# Nanobody substitutions at the surface of a Helicobacter HP0495 family protein

The binder covers a set of strands and their adjoining loops, together with the N-terminal segment, on an HP0495 family protein from Helicobacter. This surface mixes charged, polar and hydrophobic side chains, and the nanobody meets it mainly through its CDR2 and CDR3 loops.

Target sequence: MRHIEGKPNIIYPCKWEFRIIGESQERLTTIIQELVQKPYNLIIKNHSSKGRFISMHLDVEVIDETERNSIYSALSSHPEVKMVL

Starting nanobody: QVQLQESGGGLVQAGGSLKLSCTASGLNLNNYLVGWFRQIARKKREFVASIIIAFDIINYLDSVKGRFIISRDDAKNTLYLQMNSLKPEDTAVYYCAAASSGGPGDDFEGADYWGQGTQVTVSS

A model of the two together, with the target as the first chain:
């Protein structure tokens, strides 16, 4: 059991998994290619139960919290991206 | 203050069923990736099931697919895990977890919030 008062300590650099939700695999793949300017791995993981939404998992090495937040902000600001986790 | 509180664990015979609950306070589960992990003694915590509630995107550990069903009651801010056809190897402490952002690794193991766990024991 953890006795931490919130989020765990993150040791950078580390491989970070973003979960990106949208309606089109093709469009999300293109958006990620445009916005992520370093090597990454992208896996199609799940569709919603009704098939409207898709979740894609983006694994990318981040060197610090600033880079992690920059990638998050770029992805979450795109109008075709419904959510980034 | 954020809290996740599990309940519904217990002792059950193989082939039986249990339904776990996880009630959240201090956060709205709709804004999170939420789910269940389990930990067998002296082993690493193992992902069991998750849901992104706002989009109804559900993922299961392969060994529990078809037997376990994740669900929720938004009015009660509660996540459920219906566990059917239980096997002795399902014996573990089950934890509820919630993440607002991704984490290191492939399965939100670095979730922001964790419950205290509920014991599930499946006897043969």
């Amino acid at each position: 059991m953890r006795h931490i008062e919130g989020k765990p300590n993150i040791i950078y650099p580390c491989k970070w998994e973003f979960r990106i939700i949208g309606e089109s695999q093709e469009r999300l793949t293109t958006i990620i290619q445009e916005l992520v300017q370093k090597p990454y791995n992208l896996i199609i993981k799940n569709h919603s139960s009704k098939g409207r939404f898709i979740s894609m998992h983006l694994d990318v090495e981040v060197i610090d919290e600033t880079e992690r937040n920059s990638i998050y902000s770029a992805l979450s600001s795109h109008p075709e991206v419904k959510m980034v986790l | 203050q954020v809290q996740l509180q599990e309940s519904g664990g217990g002792l059950v015979q193989a082939g039986g069923s249990l339904k776990l609950s996880c009630t959240a306070s201090g956060l709205n589960l709709n804004n999170y990736l939420v789910g269940w992990f389990r930990q067998i003694a002296r082993k690493k915590r193992e992902f069991v099931a998750s849901i992104i509630i706002a989009f109804d995107i559900i993922n299961y550990l392969d060994s529990v697919k078809g037997r376990f069903i994740i669900s929720r009651d938004d009015a009660k801010n509660t996540l459920y895990l219906q566990m059917n056809s239980l096997k002795p190897e399902d014996t573990a402490v089950y934890y509820c977890a919630a993440a607002s952002s991704g984490g290191p690794g492939d399965d939100f193991e670095g979730a922001d919030y964790w419950g205290q766990g509920t014991q599930v024991t499946v006897s043969s």

Every structure and outcome here is a computed prediction, unconfirmed by experiment. Numbering is sequential along each chain, rather than by an antibody scheme. Each round makes two substitutions in the running best binder, so their individual effects are not separated.

## Charged contacts and loop backbones

In round 1, incorporating A99D and G110Y into CDR3 is predicted to boost affinity. A99 only grazes target L85, whereas D99 forms salt bridges with target K7 and R19. Y110 packs against target P8, which glycine scarcely reaches, and gains a backbone hydrogen bond to target K7. Binder D112 also pairs with that lysine. Charge complementarity and added packing probably both help, and both substitutions carry forward.

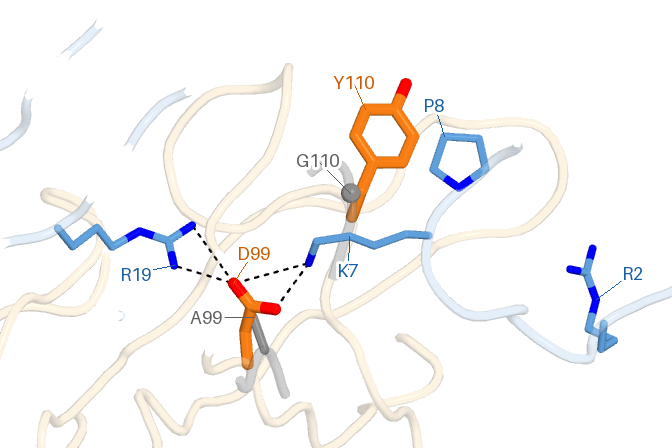
G110Y and A99D near target K7, P8 and R19, with old side chains gray, new ones orange and target residues blue. Dashes in these pictures mark polar contacts in a single prediction; the description keeps to bonds found in a majority of the models.

Round 2 examines the D56Y and D112F variant, and the result is a large predicted loss relative to the running best. D56 in CDR2 hydrogen-bonds to target S49, and D112 in CDR3 pairs with target K7. Aromatic rings cannot reproduce the carboxylates' chemistry, a possible reason why no reliable pose emerges. Both aspartates stay.

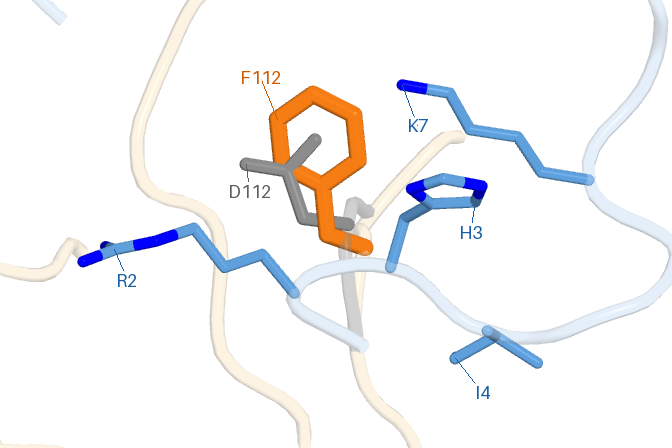
D112F with target R2, H3, I4 and K7.

Following G103E and G105L in round 3, the modelled complex is much less stable. Binder G103 makes a backbone hydrogen bond with target E17, and G105 lies at the edge of the same residue. The variant's placement is uncertain, but added bulk and an acid near that glutamate may be unfavorable. It is discarded.

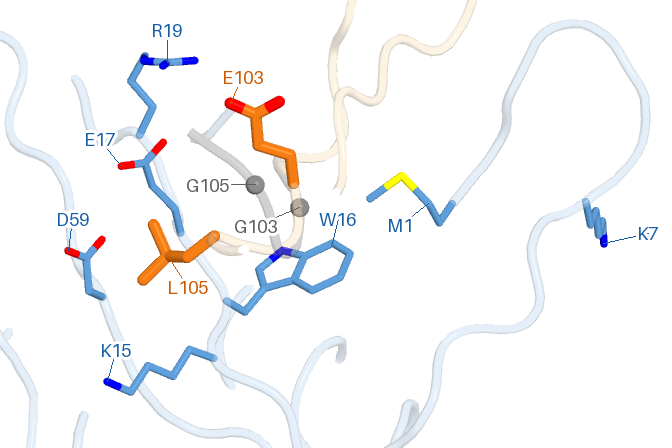
G103E and G105L with target K15, W16, E17 and R19.

The round 4 pair, L33E and S100R, is worth a look because it improves predicted binding. In CDR1, L33 packs against target R19, and E33 turns that contact into a salt bridge, a natural match for arginine. R100, like the serine before it, makes only glancing contacts around target L85. The charge pair is the likelier contributor, and both are kept.

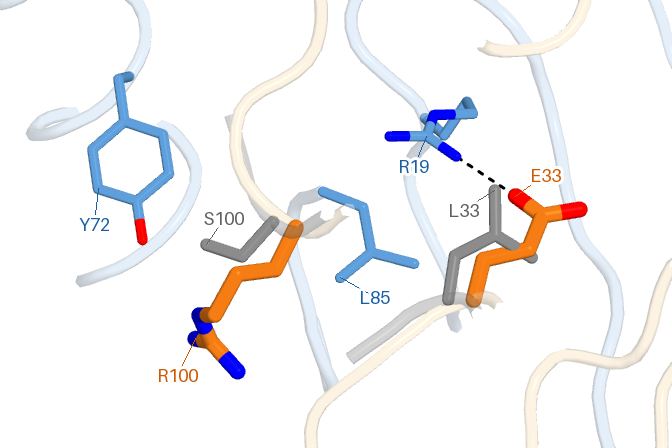
L33E and S100R with target R19, Y72 and L85.

Introducing D56V and R100L in round 5 sharply decreases predicted affinity and leaves no dependable pose. Valine lacks the polar side chain that D56 offers target S49, while R100 has only marginal contacts to lose. Suspicion again falls on position 56, and neither substitution is retained.

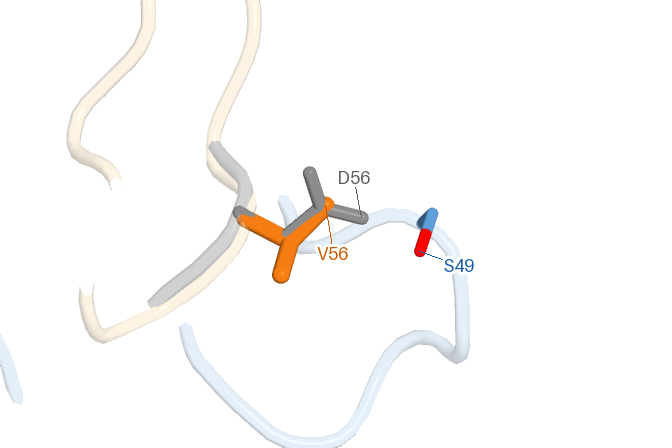
D56V beside target S49.

## The CDR2 patch and the body of CDR3

Assessing I57G and D106S in round 6 suggests far poorer binding. Binder I57 packs against a broad target patch that includes I21, N46, H47 and F53, whereas glycine just brushes target S48. Neighboring hydrogen bonds to target S49 and N46 also disappear. S106 removes an acid from near target E17 and D59, but any benefit appears outweighed by the lost packing. The pair is dropped.

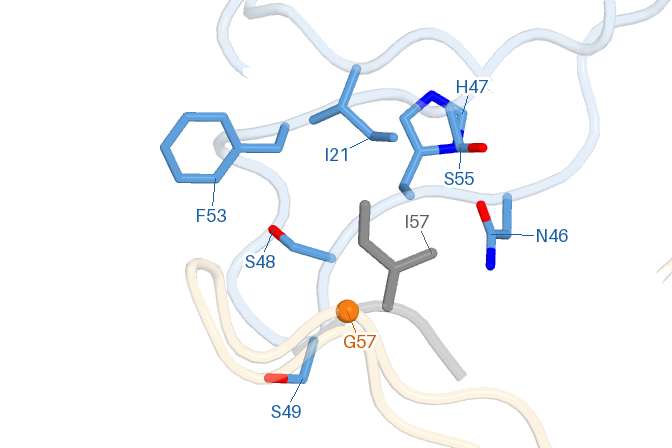
I57G with target I21, N46, H47, S48 and F53.

In round 7, incorporating D99S and Y110R is expected to reduce affinity greatly. D99's salt bridges with target K7 and R19 vanish, as do Y110's contacts with target K7 and P8. Neither replacement holds a persistent contact, consistent with this basic region preferring acids to added positive charge. The running best stands.

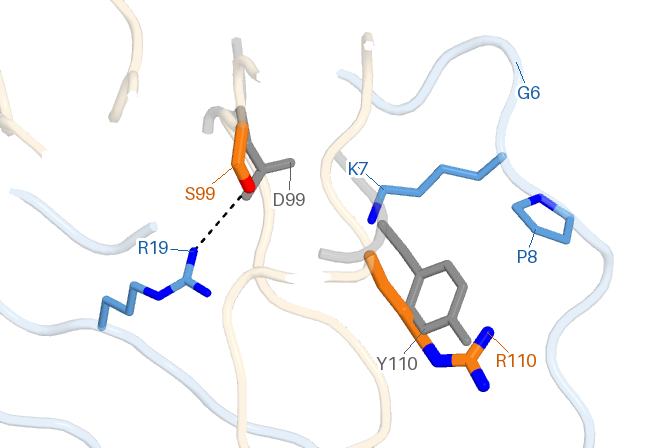
Y110R and D99S with target K7, P8 and R19.

Round 8 tests G102R with F108I, and predicted binding falls far below the running best. R102 trades a backbone hydrogen bond to target K7 for a salt bridge with target E17, but sits near the like-charged target R19. I108 loses phenylalanine's packing on that arginine. The pose shifts and other CDR3 contacts break, so one new salt bridge seems insufficient. Both are rejected.

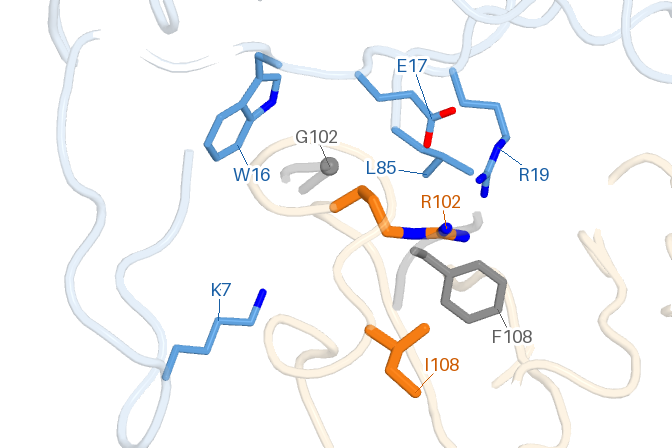
G102R and F108I with target K7, E17 and R19.

Following I52Y and I57S in round 9, the complex is predicted to be far less stable. Binder I52 packs against target I21 and L85, and I57 covers the adjacent patch. Tyrosine may be too large for the first site and serine too small and polar for the second, although no trustworthy pose is available to confirm this. Both isoleucines remain.

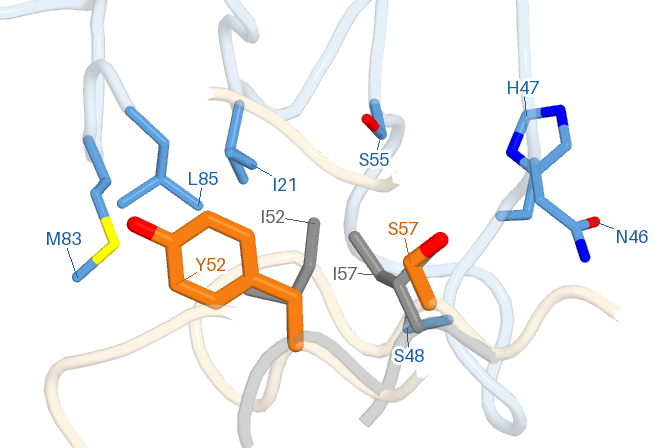
I57S and I52Y laid onto the earlier design's pose, with target I21, N46, S55 and L85.

## CDR3 along the target strand at K15 to E17

D106G with F108W, in round 10, merits a look because it strengthens modelled binding. Glycine removes an acid from near target E17 and D59, while W108 contacts target R19 more lightly than phenylalanine does. Binder G105 gains a backbone hydrogen bond with target K15, and P104 gains packing on target I10 and C14, although several bonds to target K7 are lost. Reduced repulsion and greater flexibility may let the loop settle along the strand. Both carry forward.

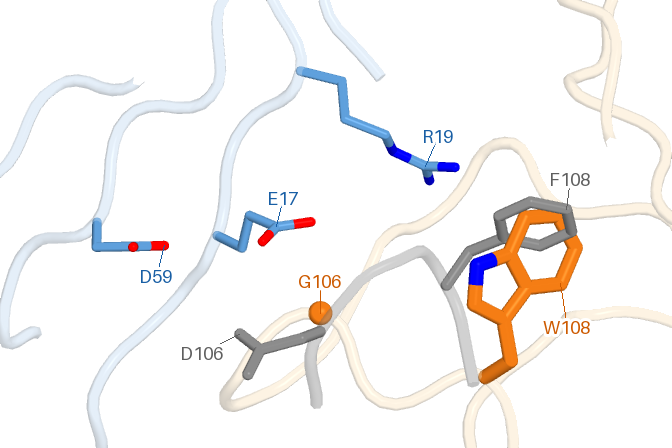
D106G and F108W with target E17, R19 and D59.

Introducing G103H and P104W in round 11 lowers predicted affinity by a wide margin. G103 bonds to the backbone of target E17, and P104 packs against target I10, C14 and W16. Two bulky rings may not fit this close approach, but the variant's pose is unresolved. It is set aside.

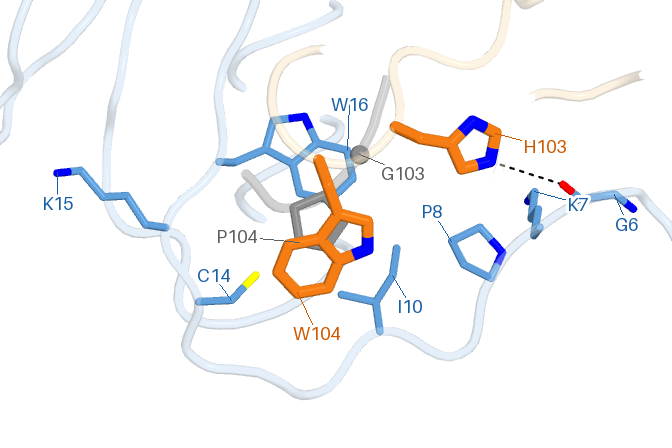
P104W and G103H with target I10, C14, K15 and W16.

Evaluating D56Y and G103I in round 12 suggests poorer binding. Y56 loses both of aspartate's hydrogen bonds to target S49. I103 keeps the backbone bond with target E17, so glycine is not essential for it, but nearby packing on target C14, P8 and I10 is reduced. Renewed bonds to target K7 apparently do not compensate, and neither substitution is kept.

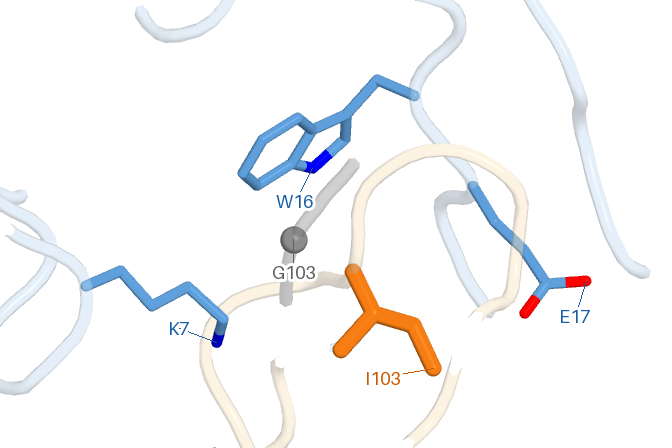
G103I with target K7, W16 and E17.

In round 13, incorporating N31P and G103S is predicted to raise affinity. P31 in CDR1 lightly contacts target M83 as well as L85, which asparagine already grazes. S103 preserves the backbone bond with target E17, and binder P104 loses its packing on target I10. The contacts do not explain the gain, though both substitutions could restrict loop motion. This variant becomes the running best.

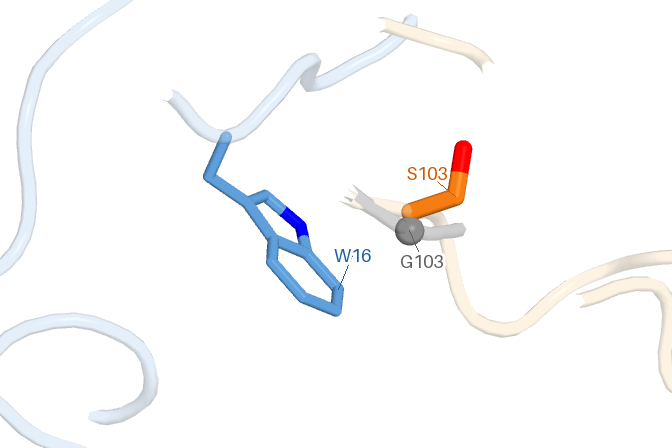
G103S beside target W16.

## Side-chain size and shape in CDR2 and CDR3

Round 14 examines I52L with G105L, and the result is a predicted loss. L52 adds packing on target I21 to isoleucine's contact with target L85. L105 keeps the backbone bond with target K15 and also packs against it. These richer contacts leave the decline unexplained, and the pair is discarded.

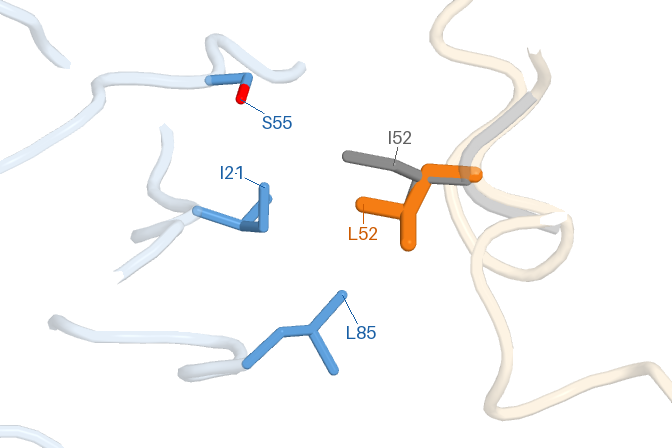
I52L with target I21, S55 and L85.

Following I57Y and I58F in round 15, the computed complex is less stable. Y57 covers much of isoleucine's patch and hydrogen-bonds to the backbone of target N46, but no longer packs on target I21. F58 loses I58's backbone bond to target N46, and binder D56 and N59 lose their hydrogen bonds too. The larger rings probably disturb the fit of CDR2, and neither is retained.

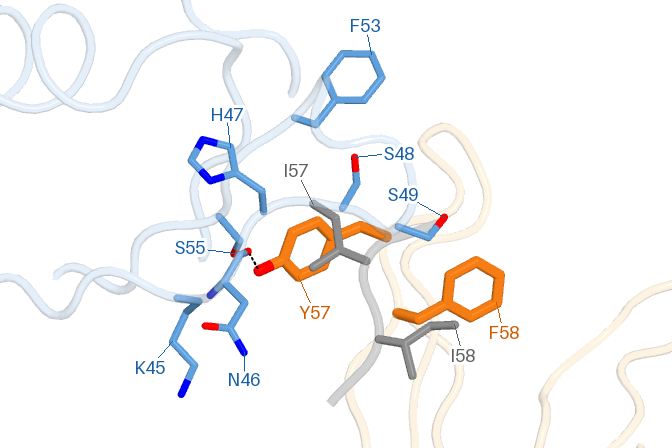
I57Y and I58F with target N46, H47, S49 and F53.

The round 16 pair, Y110H and Y113S, deserves a look because it impairs predicted binding. H110 still packs on target P8 and gains a backbone bond to target K7, but lacks tyrosine's contact with target I10. Binder position 113 has no lasting contact either way. Reduced packing is a plausible cause, and both tyrosines stay.

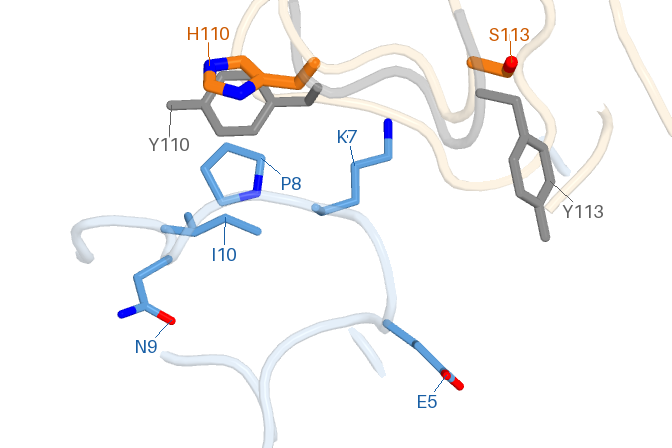
Y110H and Y113S with target K7, P8 and I10.

Introducing F55N and Y110K in round 17 greatly decreases expected affinity. Binder F55 packs against target I21, F53, K82 and M83, whereas asparagine reaches only the first two. K110, like histidine, contacts target K7 and P8 but misses I10. Both sites give up hydrophobic coverage, which likely outweighs the polar bonds gained. The variant is dropped.

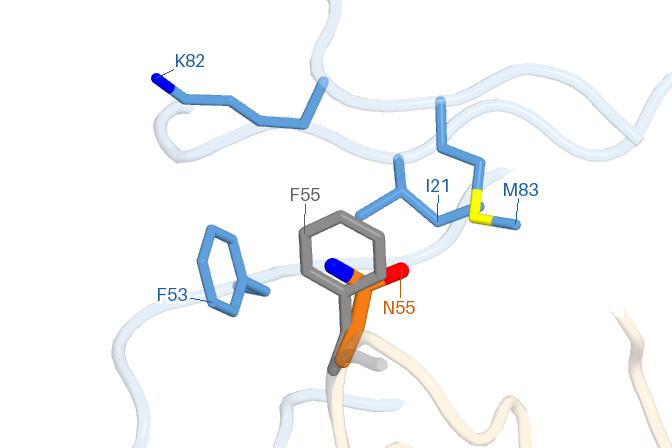
F55N with target I21, F53, K82 and M83.

Assessing the reversions S103G and G106D in round 18 suggests much poorer binding. G103 retains the backbone bond with target E17, but D106 makes no stable contact where glycine grazes that glutamate. Binder G105 loses its bond with target K15, and N59 its bond to target N46. This fits the idea that aspartate at 106 hinders pairing with the strand, and the running best is unchanged.

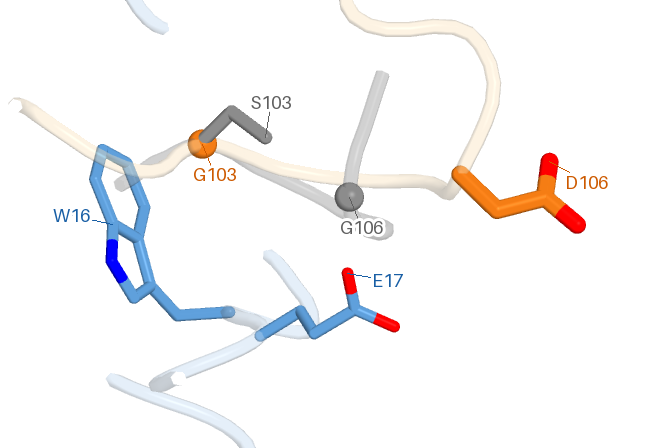
S103G and G106D with target W16 and E17.

In round 19, incorporating F55G and D99L is predicted to reduce affinity severely. G55 exchanges all of phenylalanine's packing for a backbone bond to target S49, and L99 loses the salt bridge with target R19. The pose shifts and binder I53 moves onto target K82 and M83, apparently an inadequate replacement. Neither substitution is adopted.

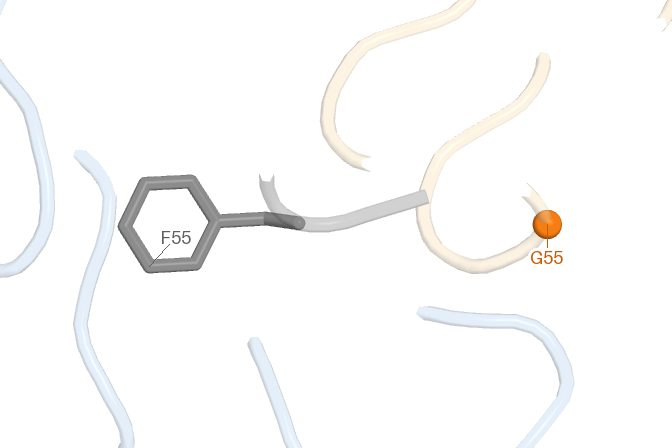
F55G, with the old binder laid onto the new pose.

## The complete interface

The best design overall comes from round 13 and carries N31P, L33E, A99D, S100R, G103S, D106G, F108W and G110Y. Its predicted binding is far better than that of the starting nanobody, and its interface is modelled with confidence.

Final nanobody: QVQLQESGGGLVQAGGSLKLSCTASGLNLNPYEVGWFRQIARKKREFVASIIIAFDIINYLDSVKGRFIISRDDAKNTLYLQMNSLKPEDTAVYYCAADRSGSPGGDWEYADYWGQGTQVTVSS

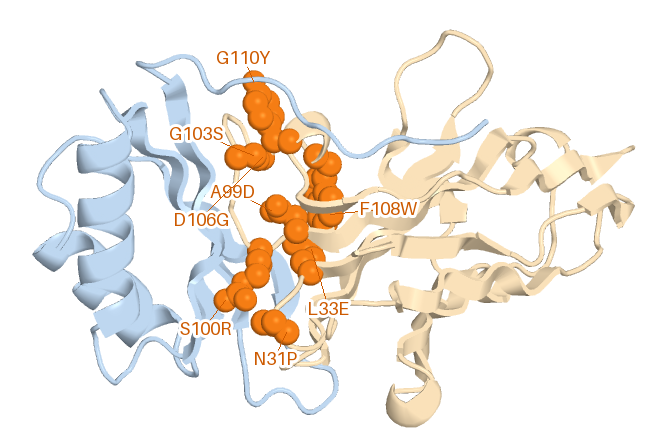
The whole final complex, with the target pale blue, the binder pale orange and side chains that differ from the start as orange spheres.

The predictions favor acids facing the target's basic residues: binder E33 and D99 at target R19, and D112 at target K7. In CDR2, they favor an aromatic F55 and aliphatic I52 and I57 over the surface around target I21, F53, M83 and L85. Beside these, binder D56 hydrogen-bonds to target S49, and N59 and the backbone of I58 to target N46.

In CDR3, the models prefer compact residues at 103 to 106, with S103 and G105 pairing with the backbone of target E17 and K15, and P104 resting on target C14 and W16. Tyrosine at binder position 110 covers target P8 and I10.

With the caveat that every substitution is tested in a pair, the predictions argue against bulky residues at binder positions 103 to 105, aspartate at 106 and positive charge at 102 or 110. They also disfavor removing the acids at 56, 99 and 112, shrinking F55 or I57, and placing aromatic rings at 52, 57 or 58.